# Designing a nanobody against a COQ10 START domain protein

The target is Coenzyme Q-binding protein COQ10 START domain-containing protein, from Alphaproteobacteria.

Target sequence: MIDINYKKNLNYSPINIYEIVSDIDFYSQFIPGCTSSEIISRKGNEVEAILGLKYLVMSGDFKSRVTLDSKKLTIISEGIEGPFNSILTKWSFDEADNGVLVNVNISLDLKNKIFEKILKRNIKKIISQVVTSFEERADILY

Starting nanobody, numbered sequentially along the chain: QVQLQESGGGLVQAGGSLRLSCAASGSITRLDVAGWYRQAPGKQREFVAISFEGDTSYAGSVKGRFTISRDNAKNTVYLQMNSLEPEDTAVYYCNVQQDDVPYWGQGTQVTVSA

The predicted pose of the binder on its target:
Amino acid sequence: MIDINYKKNLNYSPINIYEIVSDIDFYSQFIPGCTSSEIISRKGNEVEAILGLKYLVMSGDFKSRVTLDSKKLTIISEGIEGPFNSILTKWSFDEADNGVLVNVNISLDLKNKIFEKILKRNIKKIISQVVTSFEERADILY
Amino acid sequence: QVQLQESGGGLVQAGGSLRLSCAASGSITRLDVAGWYRQAPGKQREFVAISFEGDTSYAGSVKGRFTISRDNAKNTVYLQMNSLEPEDTAVYYCNVQQDDVPYWGQGTQVTVSA
């Protein structure tokens, strides 16, 4: 089991980063290790999405139910189907003096415990690279 | 320069056995994460076995028939393949990860005849 909390300050408004992270269809265009991304259904503020993810020699399709709260600027993703027993990801975007404090909390339980061990060794580095990819996307859009 | 060299492949009848070896050299000074993967013609490369910190895991299709092992002193990883089936026919690749960098071998052909 992996439980991780990551925070980073970015020089963009909270809504700007929220919008980029919420735009799940586009993940495969700029997120390292995301080989495919698709919203398969949308119902109010909830979407179901499938991501093809690859890390080293590990790959799989991850289906999630995602709750988007544009008032609180939170994104909650819960795994529905994939190579896991459970995944829960929570994003929040808080105002900071020079932009936004990005918070991400991940709880992850993979079916393959050896892959989980390998991932746990690198999970902070991976999250950092993902957040950097969102920042670089913002550099292009704004 | 070859840093992972597989050997031990070949032609074998169904029900037979083979032992693959993968010797690491050069910049690969230790077997951190070691594994075996295979690719049949026209198919994607698939996971076979992995070894990390004394733990092992196998694809369901080979569990109970294949055994991954390692000799850290010889910097070598092995795959013992028993009760081989025609569906096991593929090119088998060794993979070693060191410092979060994956290294791949060139592959060795395993052909299982009916």
């Amino acid at each position: 089991m992996i439980d991780i909390n990551y925070k980073k300050n970015l020089n963009y408004s909270p809504i700007n980063i929220y919008e980029i992270v919420s735009d799940i269809d586009f993940y495969s265009q700029f997120i390292p290790g995301c080989t495919s991304s698709e919203i398969i259904s949308r119902k109010g503020n909830e979407v179901e999405a499938i991501l093809g993810l690859k890390y080293l020699v590990m790959s799989g399709d991850f289906k999630s139910r995602v709750t988007l709260d544009s008032k609180k600027l939170t994104i909650i993703s819960e795994g529905i189907e994939g190579p896991f027993n459970s995944i829960l990801t929570k994003w929040s975007f808080d105002e900071a003096d020079n932009g936004v404090l990005v918070n991400v909390n991940i709880s992850l339980d993979l079916k393959n415990k050896i892959f989980e061990k390998i991932l746990k060794r690198n999970i902070k580095k991976i999250i950092s690279q993902v957040v950097t990819s969102f920042e670089e996307r913002a550099d292009i859009l704004y | 320069q070859v840093q992972l060299q597989e050997s031990g492949g070949g032609l074998v009848q169904a029900g037979g056995s083979l032992r693959l070896s993968c010797a690491a050299s050069g910049s690969i000074t230790r077997l951190d994460v070691a594994g075996w993967y295979r690719q049949a013609p026209g198919k994607q490369r698939e996971f076979v076995a992995i070894s990390f910190e004394g733990d092992t895991s196998y694809a369901g299709s080979v569990k109970g028939r294949f055994t991954i092992s390692r000799d850290n002193a010889k910097n070598t990883v092995y795959l013992q393949m028993n009760s081989l089936e025609p569906e096991d026919t593929a090119v088998y690749y060794c993979n070693v990860q060191q410092d979060d960098v994956p290294y791949w071998g060139q592959g060795t052909q395993v052909t299982v005849s009916a």

All complexes described here are computer models, so every binding outcome is a prediction rather than a measurement.

## Trial 1: I50L/S57L

Problem: What happens when I50L/S57L places two leucines in the binder's CDR2?

Solution: The result is a large predicted loss, and the starting design remains the incumbent. In that design, binder Ile50 rests against Ile114 and Phe115 on a target helix, while binder Ser57 hydrogen-bonds to target Asn112 and touches Ile114. The variant cannot be placed reliably. Leucine branches differently from isoleucine and lacks serine's hydroxyl, so either edit could be responsible.

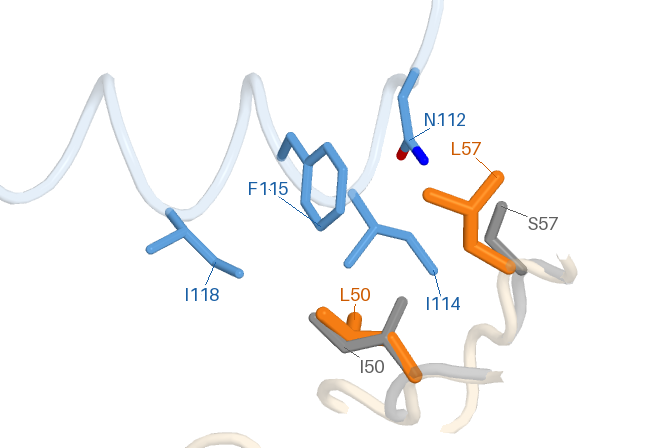
I50L/S57L laid onto the earlier pose near target Asn112, Ile114 and Phe115, with old side chains gray, new ones orange and target residues blue. Each close-up shows one of several predicted models, with close polar atoms joined by dashes; the description keeps to bonds found in a majority of the models.

## Trial 2: F52D

Problem: How does F52D, which trades an aromatic ring in CDR2 for a small acid, affect the design?

Solution: It is predicted to boost binding and becomes the incumbent. Binder Phe52 lay across target Ile114, Lys117, Ile118 and Arg121. Asp52 still touches Ile114 and forms a salt bridge with Lys117, suggesting that a compact acid suits this basic stretch of helix.

Elsewhere, binder Asp32 loses its salt bridge to target Arg121, and binder Glu53 and Asp55 lose theirs to Lys117. Binder Asn95 now meets target Val57, and binder Asp100 settles against Arg121.

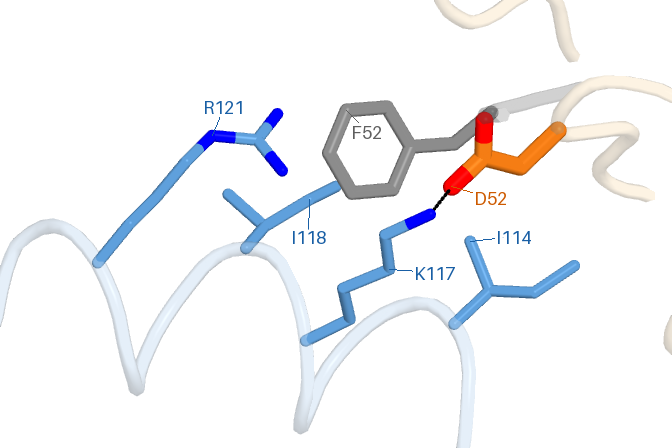
F52D beside target Ile114, Lys117, Ile118 and Arg121.

## Trial 3: S51V/S57N

Problem: What comes of replacing two CDR2 serines through S51V/S57N?

Solution: A predicted gain follows, and both edits are carried forward. Binder position 51 only grazes target Ile114, before and after. Binder Asn57 keeps the hydrogen bond to target Asn112 and also lies snugly against that loop residue. The larger amide is a plausible source of the gain, though this trial cannot separate the edits.

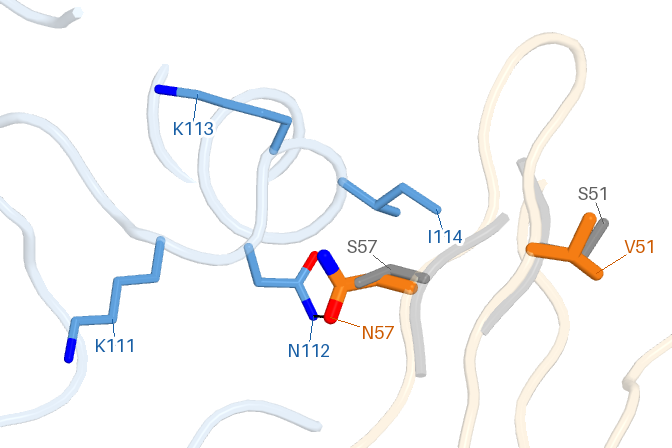
S51V/S57N with target Lys111, Asn112, Lys113 and Ile114.

## Trial 4: V33Y/D100I

Problem: How does the binder fare with V33Y/D100I, a ring in CDR1 and a hydrophobic residue in CDR3?

Solution: The pair is predicted to diminish binding sharply and is dropped. Binder Val33 merely brushed the target helix, whereas Tyr33 reaches target Val57 and Ile118. Binder Ile100 touches target Asn122 and Lys125, but gives up Asp100's salt bridge to Arg121 and hydrogen bond to Asn122. The new packing may not repay those polar losses, or the tyrosine may itself be too bulky.

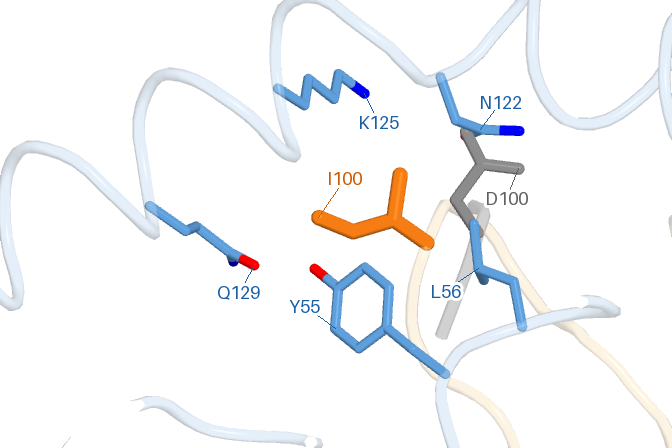
D100I, with the old binder laid onto the new pose, near target Leu56, Asn122 and Lys125.

## Trial 5: D52E/Q97W

Problem: What does D52E/Q97W do by lengthening a CDR2 acid and enlarging a CDR3 side chain?

Solution: It brings a large predicted loss, so the incumbent stands. Binder Asp52 paired with target Lys117, and binder Gln97 leaned on target Val57. The variant has no dependable binding arrangement. Glutamate preserves the charge, so its extra reach or tryptophan's bulk may be the difficulty.

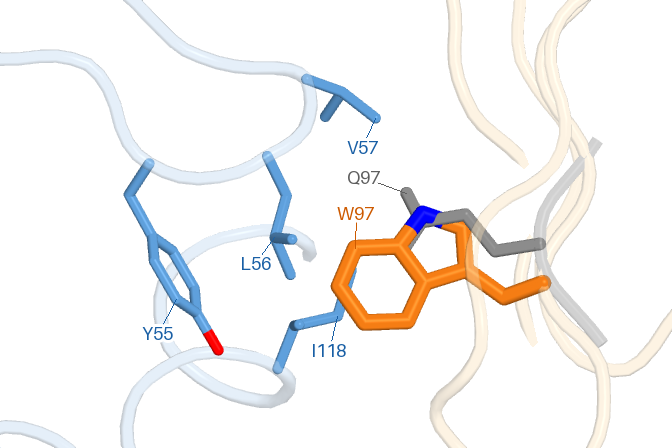
Q97W among target Tyr55, Leu56, Val57 and Ile118.

## Trial 6: D55G/N57R

Problem: How does predicted binding respond to D55G/N57R in CDR2?

Solution: It suffers a steep loss, and neither edit stays. In the incumbent, binder Asp55 touches target Ile114 and is again paired with Lys117, while binder Asn57 bonds to target Asn112. The model leaves the variant's position uncertain. Removing an acid and adding a base beside a lysine-rich target segment probably works against charge complementarity.

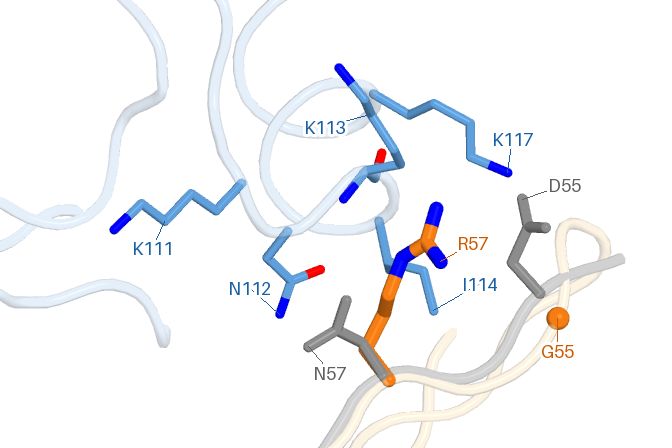
D55G/N57R laid onto the earlier pose near target Lys111, Asn112, Ile114 and Lys117.

## Trial 7: I50N/D55R

Problem: What follows when I50N/D55R introduces an amide and a positive charge into CDR2?

Solution: A large predicted loss leaves the incumbent in place. No trustworthy complex emerges, so the explanation rests on the old contacts. Binder Asn50 would put a polar group against hydrophobic target Ile114 and Phe115. Binder Arg55 would face target Lys117 with a like charge. Either could be costly.

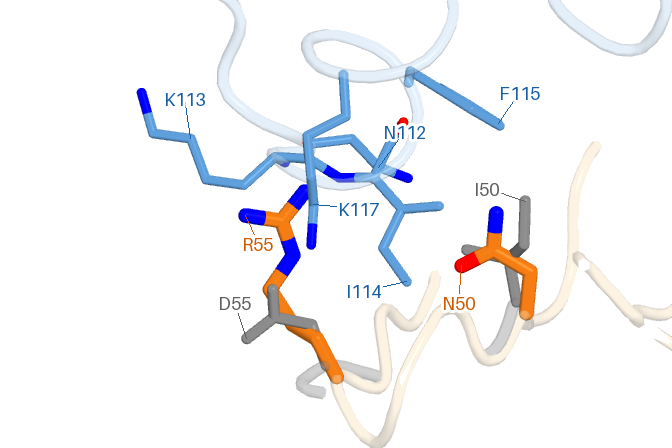
I50N/D55R laid onto the earlier pose beside target Ile114, Phe115 and Lys117.

## Trial 8: I50M/D55M

Problem: How do two flexible methionines, I50M/D55M, perform at the same positions?

Solution: They are predicted to diminish binding greatly and are discarded. Each methionine still touches target Ile114. However, binder Met50 no longer reaches target Phe115, binder framework residue Phe47 also loses that ring, and Met55 cannot form a salt bridge with target Lys117. Hydrophobic contact with Ile114 alone appears insufficient.

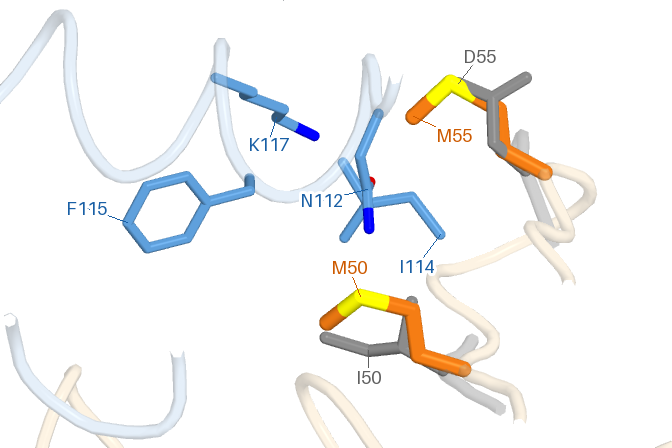
I50M/D55M with target Asn112, Ile114, Phe115 and Lys117.

## Trial 9: N57S/P102A

Problem: What is the effect of N57S/P102A, which shrinks residues in CDR2 and CDR3?

Solution: Predicted binding is about unchanged, and the incumbent is kept. Binder Ser57 retains the hydrogen bond to target Asn112 but loses the packing. Binder Ala102 touches target Val57 as well as Leu56, which Pro102 already reached.

Binder Tyr37 exchanges its packing against target Val57 for contact with Ser59 and hydrogen bonds to the backbone of both. Binder Asp100 loses its salt bridge to target Arg121. These changes may roughly cancel.

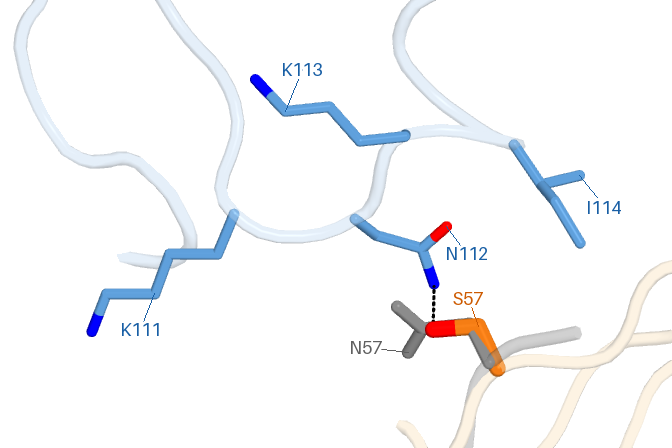
N57S beside target Lys111, Asn112, Lys113 and Ile114.

## Trial 10: D52F/N57M

Problem: Where does D52F/N57M lead, restoring the original CDR2 ring and adding a methionine?

Solution: It leads to a heavy predicted loss and is set aside. The variant's placement is unreliable. Binder Phe52 cannot form Asp52's salt bridge with target Lys117, and binder Met57 lacks the amide that suited target Asn112. Trial 2 already favored aspartate over phenylalanine, but methionine's share of the loss is unknown.

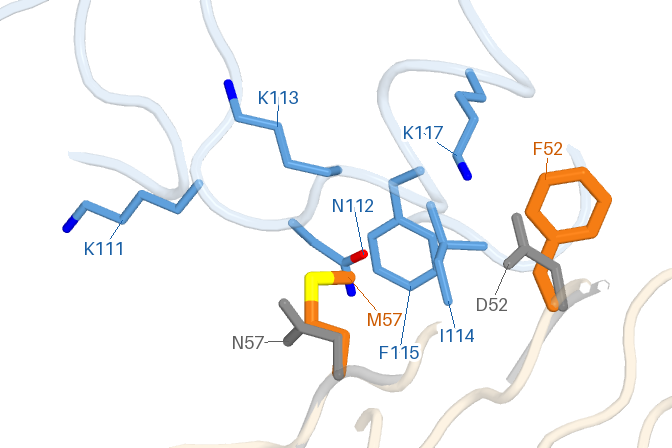
D52F/N57M laid onto the earlier pose near target Asn112, Ile114 and Lys117.

## Trial 11: I50E/V51F

Problem: What happens when I50E/V51F sets an acid and an aromatic ring side by side in CDR2?

Solution: Binding is predicted to diminish severely, so the incumbent holds. The model finds no convincing fit. Although the target helix carries positive charges, binder position 50 faces its hydrophobic Ile114 and Phe115, where burying glutamate would likely be expensive. Binder Val51 hardly meets the target, so contacts say little about Phe51.

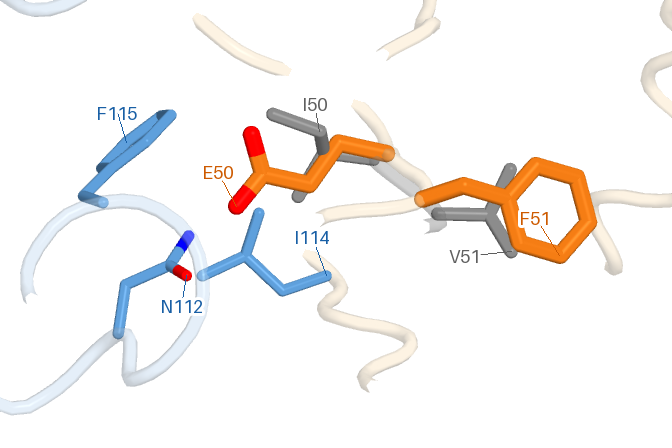
I50E/V51F laid onto the earlier pose by target Asn112, Ile114 and Phe115.

## Trial 12: I50L/N95K

Problem: How does I50L/N95K, a leucine in CDR2 with a lysine in CDR3, compare with the incumbent?

Solution: The predicted loss is large, and both edits are dropped. The variant cannot be positioned with confidence. Binder Asn95 sat against target Val57, an unpromising neighbor for a long, charged lysine. Leu50 has now appeared in two losing pairs, hinting that isoleucine's shape matters against target Ile114 and Phe115, though it is not tested alone.

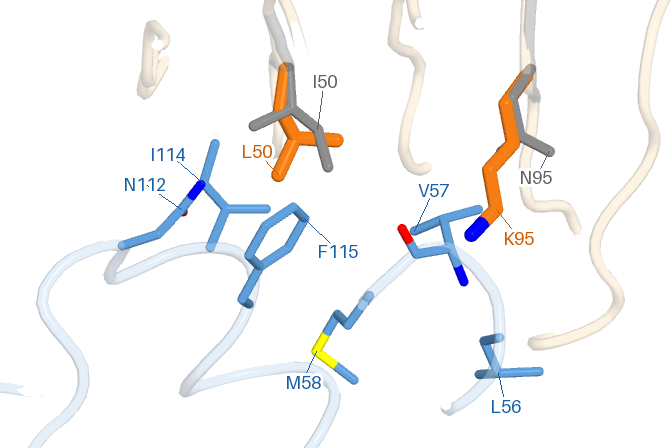
I50L/N95K laid onto the earlier pose near target Val57, Ile114 and Phe115.

## Trial 13: D52N/D55V

Problem: What results from neutralizing two CDR2 acids with D52N/D55V?

Solution: The edits are predicted to diminish binding markedly and are not kept. Binder Asp52 and Asp55 both flanked target Ile114 and paired with Lys117, and without them the binding arrangement is uncertain. Asparagine roughly preserves aspartate's shape and valine could still offer hydrophobic contact, so the missing charge is a likely explanation.

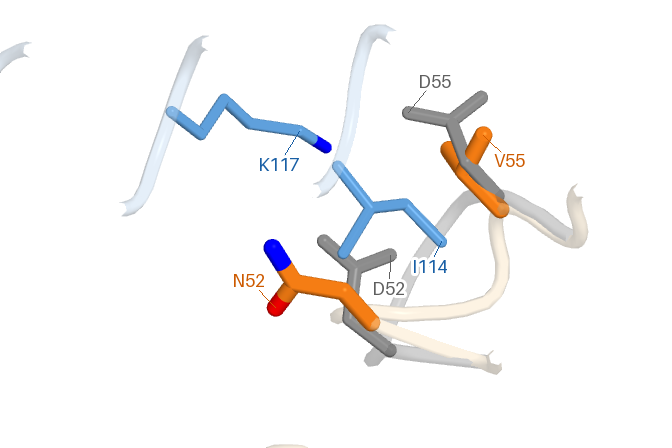
D52N/D55V laid onto the earlier pose beside target Ile114 and Lys117.

## Trial 14: N57S

Problem: What does N57S do on its own?

Solution: It gives a predicted loss, so the binder keeps Asn57. Serine still hydrogen-bonds to target Asn112 but no longer nestles against it, suggesting that the amide's fuller fit matters. This supports a role for S57N in trial 3, and implies that P102A offset the serine in trial 9.

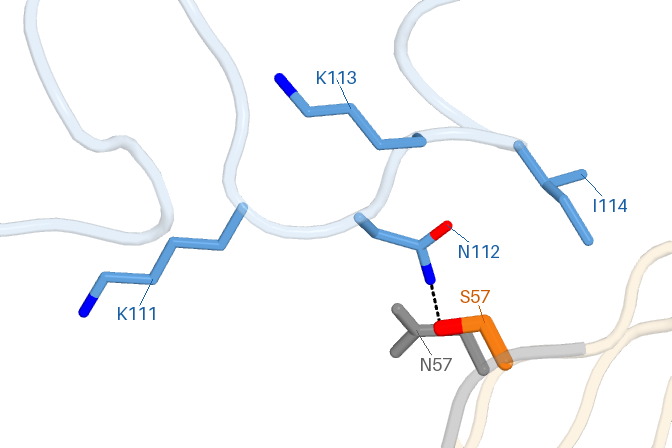
N57S with target Lys111, Asn112, Lys113 and Ile114.

## Trial 15: D55E/Q97L

Problem: How does the design respond to D55E/Q97L, a longer acid in CDR2 and a leucine in CDR3?

Solution: This pair is predicted to boost binding and becomes the incumbent. Binder Glu55 preserves the contact with target Ile114 and the salt bridge to Lys117. Binder Leu97 touches target Val57, as glutamine did, and also reaches Ile118. Binder Tyr37 gains a hydrogen bond to the backbone of target Val57. Leucine plausibly fills hydrophobic space between the target's loop and helix, but neither edit is isolated.

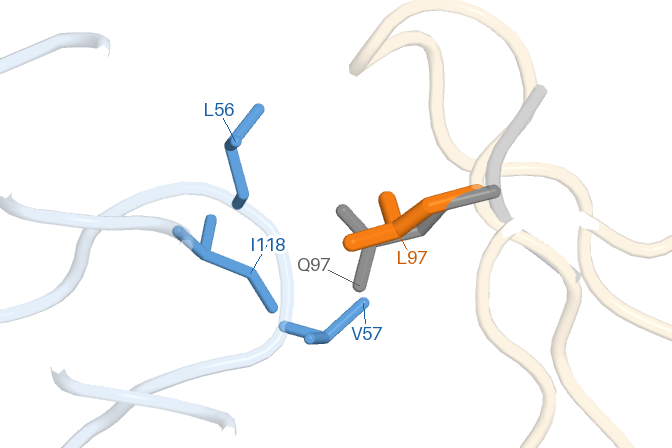
Q97L among target Leu56, Val57 and Ile118.

## Trial 16: V51S

Problem: What changes when V51S returns this CDR2 position to serine?

Solution: Predicted binding holds roughly steady, and the incumbent retains Val51. Either side chain only skims target Ile114, which probably explains the indifference. It also points to Asn57 as the main contributor in trial 3.

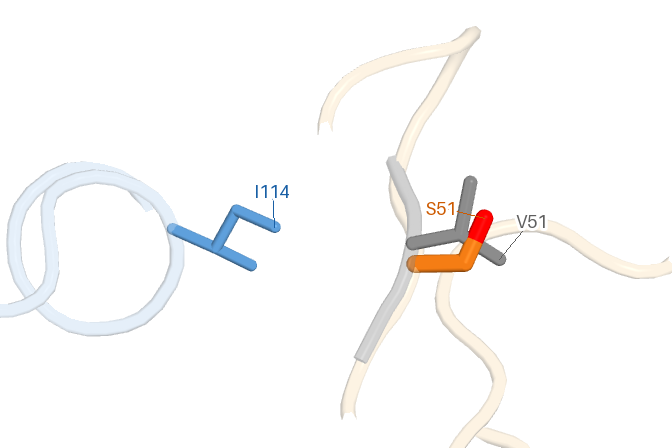
V51S beside target Ile114.

## Trial 17: V33I/D100S

Problem: What is the outcome of V33I/D100S, which enlarges a CDR1 residue and neutralizes one in CDR3?

Solution: A large predicted loss results, and the incumbent stays. The variant has no reliable placement. Binder Ser100 cannot reproduce Asp100's salt bridge to target Arg121 and may fall short of Asn122. As in trial 4, however, binder Val33 grows at the same time, so crowding near the target helix is also possible.

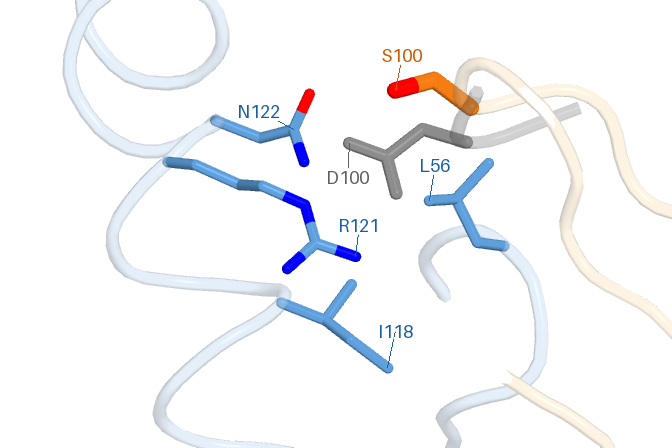
V33I/D100S is represented by D100S, laid onto the earlier pose near target Ile118, Arg121 and Asn122.

## The resulting design

The best design comes from trial 15 and carries S51V/F52D/D55E/S57N/Q97L. It shows a large predicted gain over the start, with a confidently modeled interface.

Final sequence: QVQLQESGGGLVQAGGSLRLSCAASGSITRLDVAGWYRQAPGKQREFVAIVDEGETNYAGSVKGRFTISRDNAKNTVYLQMNSLEPEDTAVYYCNVLQDDVPYWGQGTQVTVSA

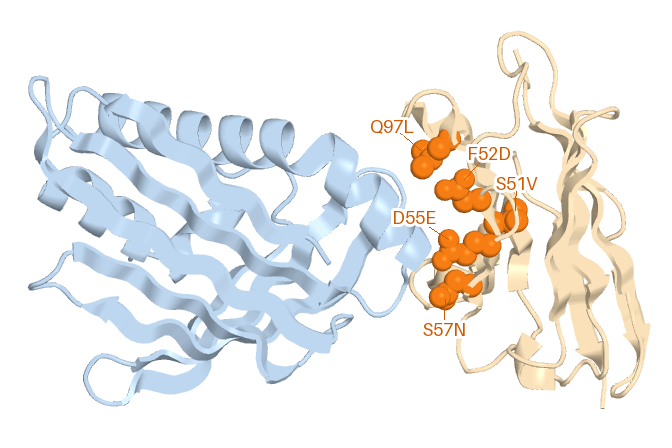
The whole final complex, with the target pale blue, the binder pale orange and side chains that differ from the start as orange spheres.

## What this target wants from a binder

The predictions favor hydrophobic cover for the target helix, bordered by acids. Binder Ile50 covers target Ile114 and Phe115, with binder Phe47 also against Phe115. Binder Asp52 and Glu55 pair with target Lys117, while binder Asp100 engages target Arg121 and Asn122. At binder position 57, asparagine is preferred to serine for meeting target Asn112.

On the target's Leu56 and Val57 loop, the favored design places binder Tyr37, Asn95, Pro102 and Trp104, with Leu97 spanning from target Val57 to Ile118. Binder position 51 accepts serine or valine, and position 102 appears to tolerate alanine.

The predictions disfavor phenylalanine at binder position 52. With less certainty, because these edits came in pairs, they also argue against replacing binder Ile50, enlarging Val33, removing the acids at 52, 55 or 100, adding positive charge at 55, 57 or 95, and putting tryptophan at 97.